# Reading an antibody interface with adrenal ferredoxin

The target is adrenal ferredoxin: SSSEDKITVHFINRDGEKLTAKGKIGDSLLDVVVENNLDIDGFGACEGTLACSTCHLIFEDHVYEKLDVITDEENDMLDLAYGLTDRSRLGCQICLSKWMDNMTVRVPEAVADARQSVDVGKNS

The starting binder is an antibody Fv: VH: QVKLQQSGAEFVKAGASVKLSCKTSGYPFEMNLIHWVKQSPGQGLEWIGEITPAYDEPNYNQKFKGKATLTVDKSSSTAYMHLNSLTSEDSAVYYCTSKYLSYESWGQGTTVTVSS VL: DIELTQSPLSLPVSLGDQASISCTSSQSPRYPNRITRLHWYLQKPGQSPKLLIYTVSRRDSGVPDRFSGSGSGTDFTLKISRVEAADLGIYFCSQRRLRITTFGGGTKLEIK

The two are predicted to dock like this:
Amino acid sequence: SSSEDKITVHFINRDGEKLTAKGKIGDSLLDVVVENNLDIDGFGACEGTLACSTCHLIFEDHVYEKLDVITDEENDMLDLAYGLTDRSRLGCQICLSKWMDNMTVRVPEAVADARQSVDVGKNS
Amino acid sequence: QVKLQQSGAEFVKAGASVKLSCKTSGYPFEMNLIHWVKQSPGQGLEWIGEITPAYDEPNYNQKFKGKATLTVDKSSSTAYMHLNSLTSEDSAVYYCTSKYLSYESWGQGTTVTVSS
Amino acid sequence: DIELTQSPLSLPVSLGDQASISCTSSQSPRYPNRITRLHWYLQKPGQSPKLLIYTVSRRDSGVPDRFSGSGSGTDFTLKISRVEAADLGIYFCSQRRLRITTFGGGTKLEIK
Repeated sequence: SSSEDKITVHFINRDGEKLTAKGKIGDSLLDVVVENNLDIDGFGACEGTLACSTCHLIFEDHVYEKLDVITDEENDMLDLAYGLTDRSRLGCQICLSKWMDNMTVRVPEAVADARQSVDVGKNS
Repeated sequence: QVKLQQSGAEFVKAGASVKLSCKTSGYPFEMNLIHWVKQSPGQGLEWIGEITPAYDEPNYNQKFKGKATLTVDKSSSTAYMHLNSLTSEDSAVYYCTSKYLSYESWGQGTTVTVSS
Repeated sequence: DIELTQSPLSLPVSLGDQASISCTSSQSPRYPNRITRLHWYLQKPGQSPKLLIYTVSRRDSGVPDRFSGSGSGTDFTLKISRVEAADLGIYFCSQRRLRITTFGGGTKLEIK
């Protein structure tokens, strides 16, 4: 495929590091993270099956306003996300379009993951 | 489907505390969003708050901060609501509700009667 | 918090009448993803509330088509085209935005 079918997306990781990647039109933002091996800890744990909220991303206002309307299923899973904002979506549900080129998305804090890992294996 | 079984009626003196329980079954507890709702006699429904069992983090209606404390016990799939410093205005039916995907379930309600 | 105001508080009807219940919000409950989580519940005597209509206009499973919801912005309406005895009880609207849920004060649908 030609480079005209790809767009650039910038991810602001939890530590403030900017991760820049290219993705094909039609890929989800989860696909972009996986295919580019972006170092976002714990991202996309359910592999886009809407069984988790770990692909939660925060969008710029002007991008968010143009996204497709959220489904009931995504909305219910997003309700379980830590750090929910009024510009939040699950990245596995957002597929790239040409107009999204050079957009920036932010990775939210992952407090719930830290609590889960602390409690495992405490029965010694 | 998710079923919610609430603890039995409470008859308590003003100034006391109570702890209400809401046991869930029929679906993994951590996938639910548990709400608590108050219904006073002759009044509508008041949302008290919610708790996300996955990280044991409650979110309260500001009116009920300091009155209600929401907790969960993952090992027993049970949500709890503690009400402190009871007055006659706390006499009500208290519901727990759970939302999972397209399903919404309500418990049968627990009546709390506070005597002076 | 978004306050929901229901009108009327009591709605006496004859069986077979059309009934209309209003729910007005202090500000739009439209979720930033452009879904409006405005729901309607019916509570029959001695029962827990039960969902009738979700997201403004969608009927829950098993709800007859004589129930319809509509509205946008801050003004929402539940209509019952032909009231039956089974429809009597208290109707509540609710909304949820950014993890804050509120309920309307209720409208009692009763026989004249």

The site centres on an acidic helical stretch of the target, carrying Asp72, Asp76, Asp79 and Leu80, and the following loop with Tyr82, Leu84 and Asp86. Numbering runs sequentially along each chain, without an antibody scheme. Each mutant is compared with the parent, the best design up to that point. All structures and binding effects are model predictions, and experiments might disagree.

## Mutant 1

This mutant has lysine in place of heavy-chain Met31, aspartate in place of heavy-chain Tyr55, asparagine in place of light-chain Arg37 and tyrosine in place of light-chain Thr55. Met31 grazes the target's Ala51, Met77 and Leu80, Tyr55 rests on its Tyr82 and Ala112, and Arg37 pairs with its Asp76 and Asp79. Thr55 makes no lasting contact.

As a result of these edits, predicted affinity falls sharply, and no reliable pose emerges. Losing both aromatic packing and a charge partner for the helix is a plausible cause.

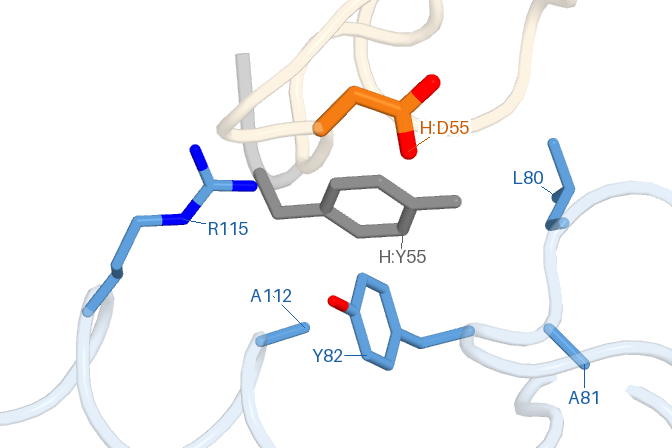
Aspartate in place of heavy-chain Tyr55, overlaid on the parent pose near target Tyr82, Ala112 and Arg115, with the old side chain gray, the new orange and target residues blue. Each close-up shows one of several predicted models, with close polar atoms joined by dashes; some don't hold up in repeat predictions, and the text doesn't count them.

## Mutant 2

The heavy chain takes proline in place of Asp56, arginine in place of Lys99 and glutamate in place of Leu101, with leucine in place of light-chain Tyr54. Lys99 forms a salt bridge with target Asp76, which Leu101 brushes. Asp56 skims target Arg115, and Tyr54 has no stable partner.

This variant is predicted to bind far less tightly, with no dependable placement. Glutamate beside the target's Asp76 may be repelled, though the other edits could contribute.

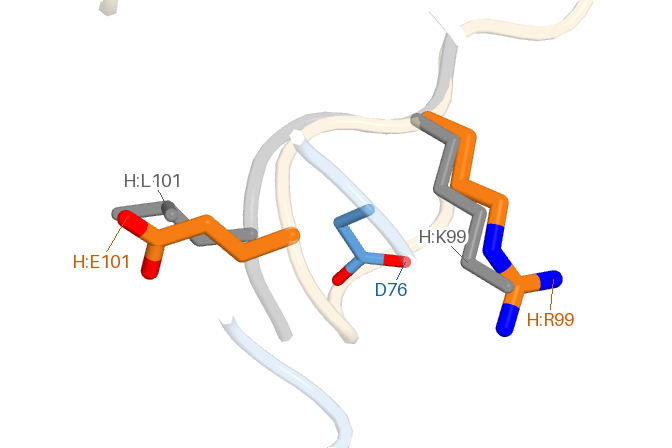
Arginine in place of heavy-chain Lys99 and glutamate in place of Leu101, overlaid on the parent pose beside target Asp76.

## Mutant 3

Here we have valine in place of heavy-chain Glu57 and, in the light chain, phenylalanine in place of Tyr31, serine in place of Asn33 and glutamate in place of Arg37. Besides Arg37's salt bridges, the main contacts are Asn33's, packing on target Ile70 and hydrogen-bonding to Asn75. Tyr31 grazes target Asp79 and Leu84, while Glu57 holds nothing.

The variant shows much poorer predicted binding and no settled pose. Reversing the charge opposite the target's aspartates is the obvious suspect.

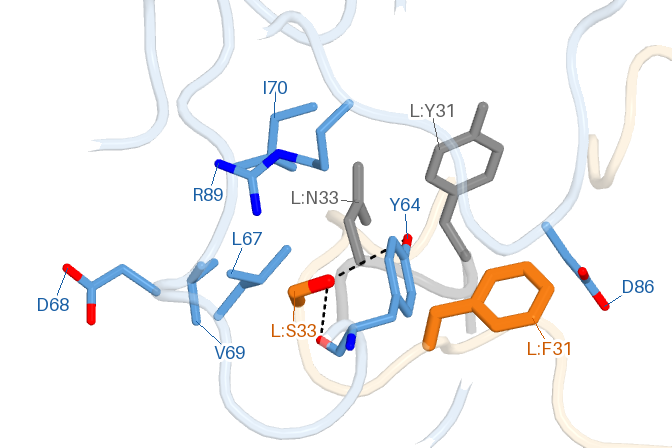
Serine in place of light-chain Asn33 and phenylalanine in place of Tyr31, with target Tyr64, Ile70 and Asp86.

## Mutant 4

Phenylalanine goes in place of both heavy-chain Ser102, which just reaches target Asp76, and light-chain Tyr54, a framework residue without steady target contact.

Modelled engagement wanes dramatically, leaving the pose uncertain. The old contacts explain little, though a ring at heavy-chain 102 might crowd the helix.

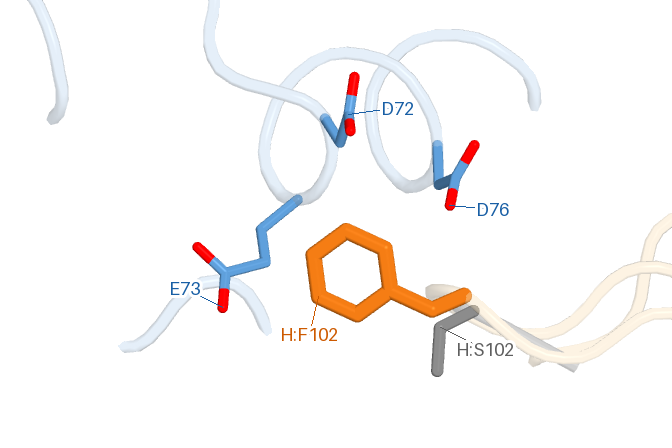
Phenylalanine in place of heavy-chain Ser102, near target Asp72, Glu73 and Asp76.

## Mutant 5

We now have threonine in place of heavy-chain Pro28, serine in place of heavy-chain Asn32 and proline in place of light-chain Ile35. Pro28 has no regular partner, Asn32 brushes target Leu80, and Ile35 lies against target Ile70.

Predicted affinity increases, and this becomes the parent. The edited positions keep their contacts, but light-chain neighbours gain some: Tyr31 and Arg34 hydrogen-bond to target Asp86 and Asn75 respectively, and Asn33 packs against target Tyr64. Proline may steady this loop, CDR-L1, although its effect is not isolated.

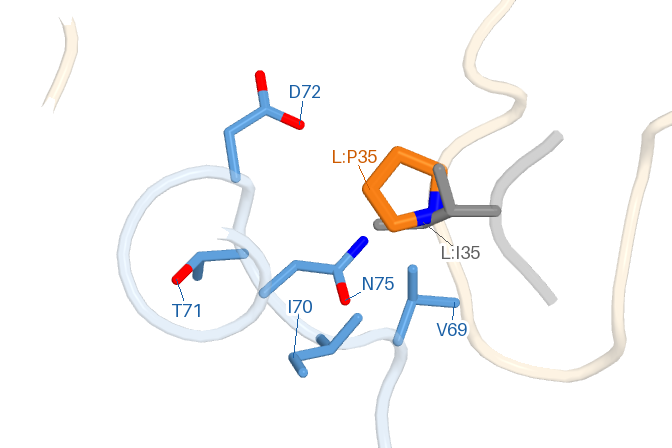
Proline in place of light-chain Ile35, beside target Val69, Ile70 and Asn75.

## Mutant 6

The edits are glutamine in place of heavy-chain Ala54 and leucine in place of light-chain Pro29. Neither old residue touches the target consistently.

This variant is expected to bind more tightly, and both edits carry forward. Gln54 skims the target's C-terminal tail, while Leu29 stays unengaged. Light-chain Tyr31 lets go of target Asp86, but light-chain Arg97 now pairs with it, and Leu98 extends its packing to target Leu84 and Thr85. The benefit may therefore be indirect.

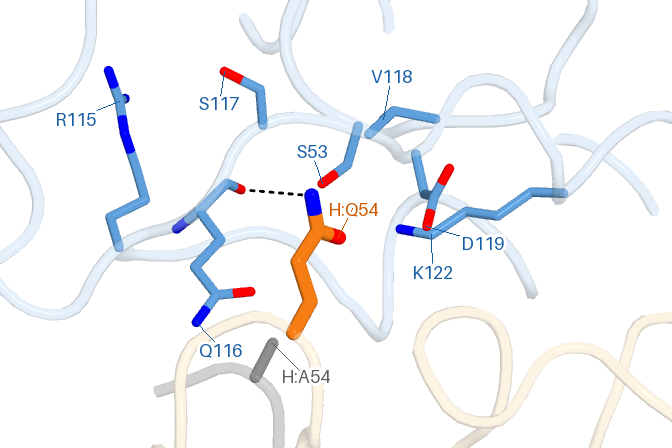
Glutamine in place of heavy-chain Ala54, near target Gln116, Val118 and Lys122.

## Mutant 7

This one has phenylalanine in place of heavy-chain Thr52, and asparagine in place of heavy-chain Tyr55, light-chain Arg37 and light-chain Thr55. Thr52 packs against target Leu80, and Tyr55 against target Tyr82 and Val111. Arg37 bridges the helix aspartates, and Thr55 grazes target Asp72.

The variant shows far poorer computed binding, in a shifted pose. Phe52 reaches target Met77 and Leu80, but both position-55 asparagines lose contact, Asn37 only brushes target Asp79, and heavy-chain Lys99 loses its salt bridge. The extra packing apparently cannot offset those losses.

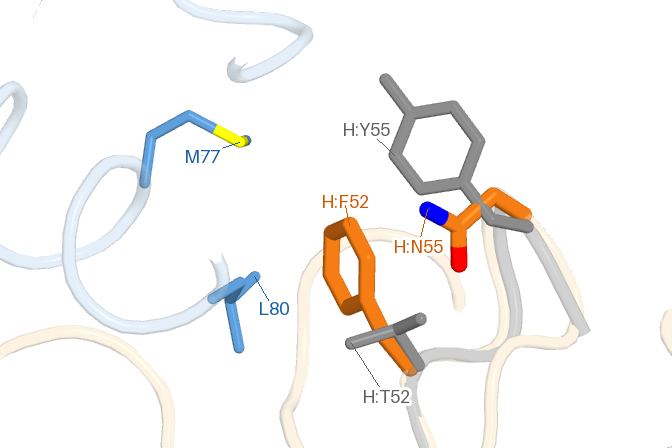
Asparagine in place of heavy-chain Tyr55 and phenylalanine in place of Thr52, with the parent overlaid on the new pose near target Met77 and Leu80.

## Mutant 8

Arginine goes in place of heavy-chain Thr28 and Ser32, and glutamate in place of light-chain Leu98. Thr28 is unengaged, Ser32 brushes target Leu80, and Leu98 covers target Leu84, Thr85 and Asp86.

Predicted engagement wanes. The arginines add no contacts, Glu98 loses hold of the loop, and light-chain Arg97 parts from target Asp86. An acid probably suits this partly greasy, partly acidic patch poorly.

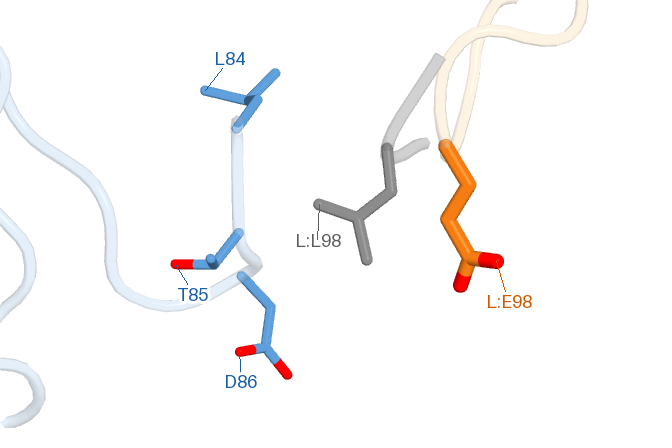
Glutamate in place of light-chain Leu98, by target Leu84, Thr85 and Asp86.

## Mutant 9

The heavy chain takes asparagine in place of Met31 and alanine in place of Gln54; the light chain, isoleucine in place of Pro35 and threonine in place of Val56. Met31 now rests on target Ala51 and Met77. Gln54 skims the target's tail, Pro35 grazes its Ile70 region, and Val56 has no steady partner.

Predicted affinity drops steeply, without a trustworthy pose. Two edits restore starting residues, and losing methionine's hydrophobic packing may compound that.

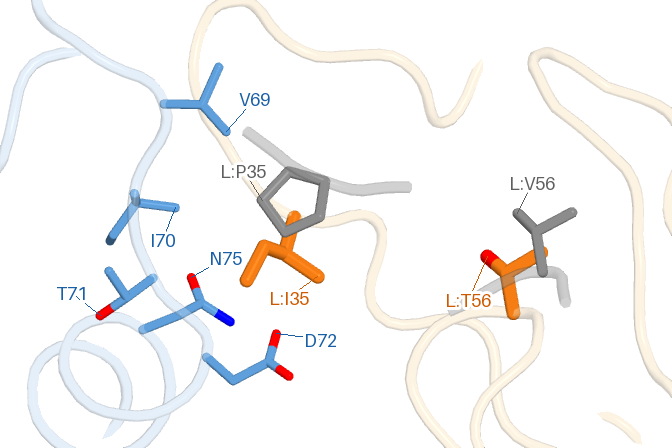
Isoleucine in place of light-chain Pro35 and threonine in place of Val56, near target Ile70, Asp72 and Asn75.

## Mutant 10

Here the heavy chain has serine in place of Thr28 and tryptophan in place of Leu33; the light chain, valine in place of Leu98 and leucine in place of Arg99. Leu33 sits against target Leu80, and Leu98 against the Leu84 loop. Arg99 lightly touches target Asp79, Ala81 and Leu84, while Thr28 is unengaged.

The model has this variant binding much less tightly and cannot place it reliably. Tryptophan may be too large, and valine too short, to reproduce the leucines' fit.

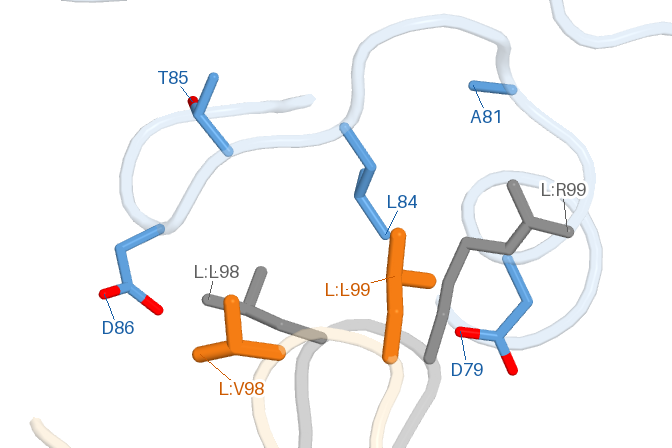
Valine in place of light-chain Leu98 and leucine in place of Arg99, overlaid on the parent pose near target Asp79, Leu84 and Asp86.

## Mutant 11

The edits are aspartate in place of heavy-chain Leu33, lysine in place of light-chain Arg96 and tyrosine in place of light-chain Leu98. The leucines pack as before, and Arg96 pairs with target Asp79.

The variant shows much poorer modelled binding and no convincing pose. Lysine preserves the charge, so suspicion falls more on the leucine replacements, especially an acid facing target Leu80.

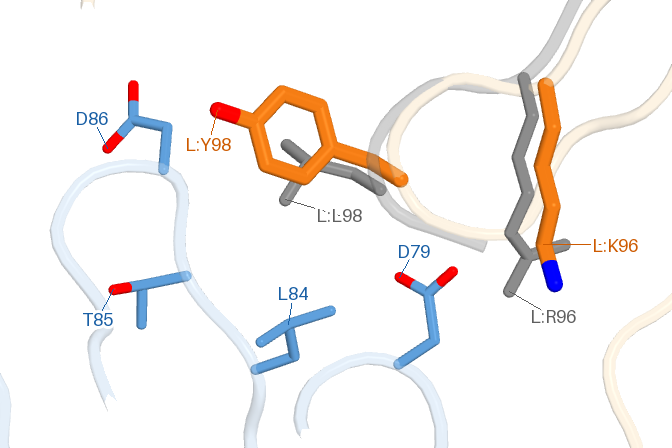
Tyrosine in place of light-chain Leu98 and lysine in place of Arg96, with target Asp79, Leu84 and Asp86.

## Mutant 12

The heavy chain takes valine in place of Thr52, arginine in place of Gln54 and proline in place of Ser102, with phenylalanine in place of light-chain Arg97. These respectively touch the target's Leu80, tail, Asp76 and Asp86, the last through a salt bridge.

Predicted engagement is essentially unchanged, and the parent stays. All the edited positions loosen or lose contact, while heavy-chain Leu101 gains packing on target Asp76. Such gains may compensate, and Arg97's salt bridge looks dispensable.

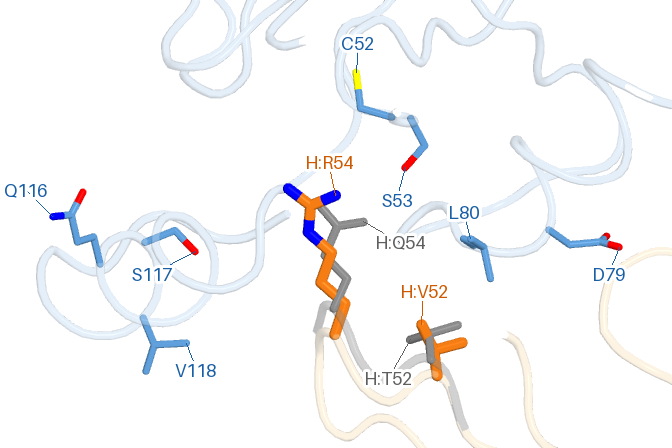
Arginine in place of heavy-chain Gln54 and valine in place of Thr52, near target Asp79, Leu80 and Gln116.

## Mutant 13

We have tyrosine in place of heavy-chain Leu33, tryptophan in place of heavy-chain Glu57, asparagine in place of light-chain Arg34 and valine in place of light-chain Arg99. Leu33 and Glu57 pack against target Leu80 and Tyr82 respectively. Arg34 hydrogen-bonds to target Tyr64, Asn75 and the Ser88 backbone, whereas Arg99 makes only glancing contacts.

Computed affinity decreases greatly, and the pose is unresolved. Asparagine probably cannot span arginine's network, and the new rings may crowd the interface.

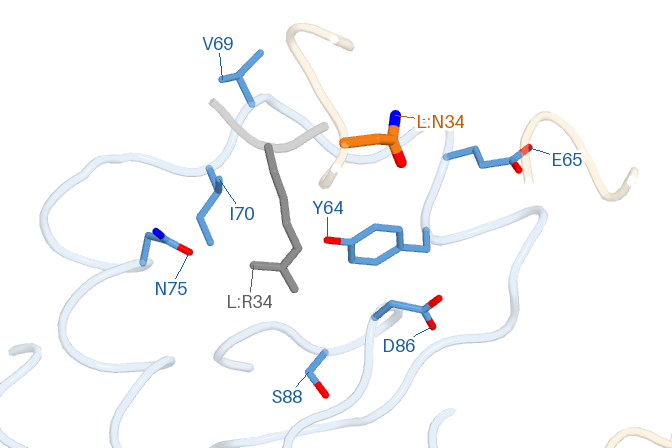
Asparagine in place of light-chain Arg34, among target Tyr64, Asn75 and Ser88.

## Mutant 14

The heavy chain has threonine in place of Glu30 and proline in place of Ser102; the light chain, tyrosine in place of Arg96 and serine in place of Ile100. Glu30 and Arg96 form salt bridges with target Lys122 and Asp79 respectively. Ser102 brushes target Asp76, and Ile100 has no lasting contact.

This variant is predicted to bind more tightly and becomes the parent. Thr30 hydrogen-bonds to target Asp119, Pro102 skims target Asp76 and Asn123, Tyr96 grazes target Asp79, and Ser100 stays unengaged. Heavy-chain Leu33 and Leu101 pack more broadly along the helix, which may outweigh the lost salt bridges.

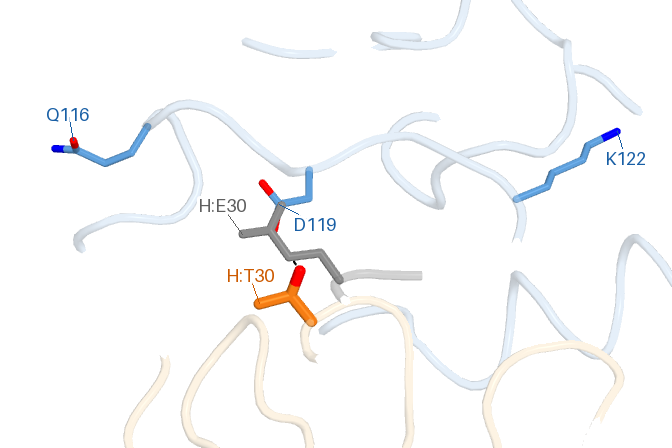
Threonine in place of heavy-chain Glu30, with target Gln116, Asp119 and Lys122.

## What the target wants

The best design combines the edits of mutants 5, 6 and 14. Its predicted binding is far better than the start's, with moderate confidence in the interface.

Its sequence is: VH: QVKLQQSGAEFVKAGASVKLSCKTSGYTFTMSLIHWVKQSPGQGLEWIGEITPQYDEPNYNQKFKGKATLTVDKSSSTAYMHLNSLTSEDSAVYYCTSKYLPYESWGQGTTVTVSS VL: DIELTQSPLSLPVSLGDQASISCTSSQSLRYPNRPTRLHWYLQKPGQSPKLLIYTVSRRDSGVPDRFSGSGSGTDFTLKISRVEAADLGIYFCSQYRLRSTTFGGGTKLEIK

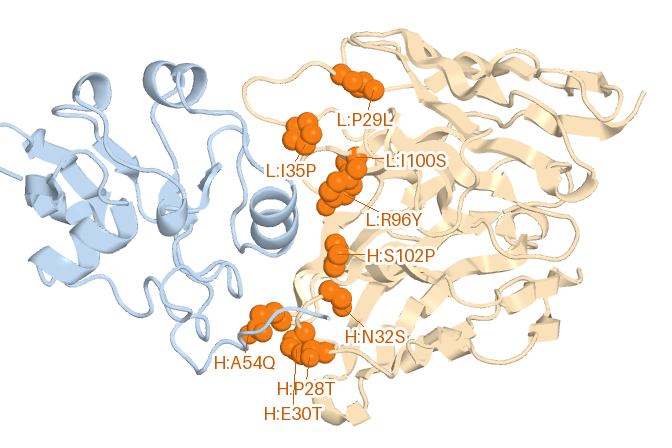
The final complex, with the target pale blue, the binder pale orange and side chains that differ from the start as orange spheres.

The predictions favor positive charge facing the target's helix: light-chain Arg37 against Asp76 and Asp79, and light-chain Arg58 against Asp72. They also favor light-chain Asn33 and Arg34 as hydrogen-bonding partners around target Tyr64. Some salt bridges appear optional, including those from light-chain 96 and 97.

For packing, they favor medium-sized aliphatic side chains, with heavy-chain Met31, Leu33 and Leu101 over target Met77 and Leu80, and light-chain Leu98 over the Leu84 loop. Heavy-chain Tyr55 supplies a ring against target Tyr82, and heavy-chain Thr30 a small hydrogen-bonding group for target Asp119.

They disfavor acids facing the target's aspartates, removal of light-chain Arg37, and bulky rings at heavy-chain 33 or 102. Since every mutant combines edits, each single-position preference remains an inference.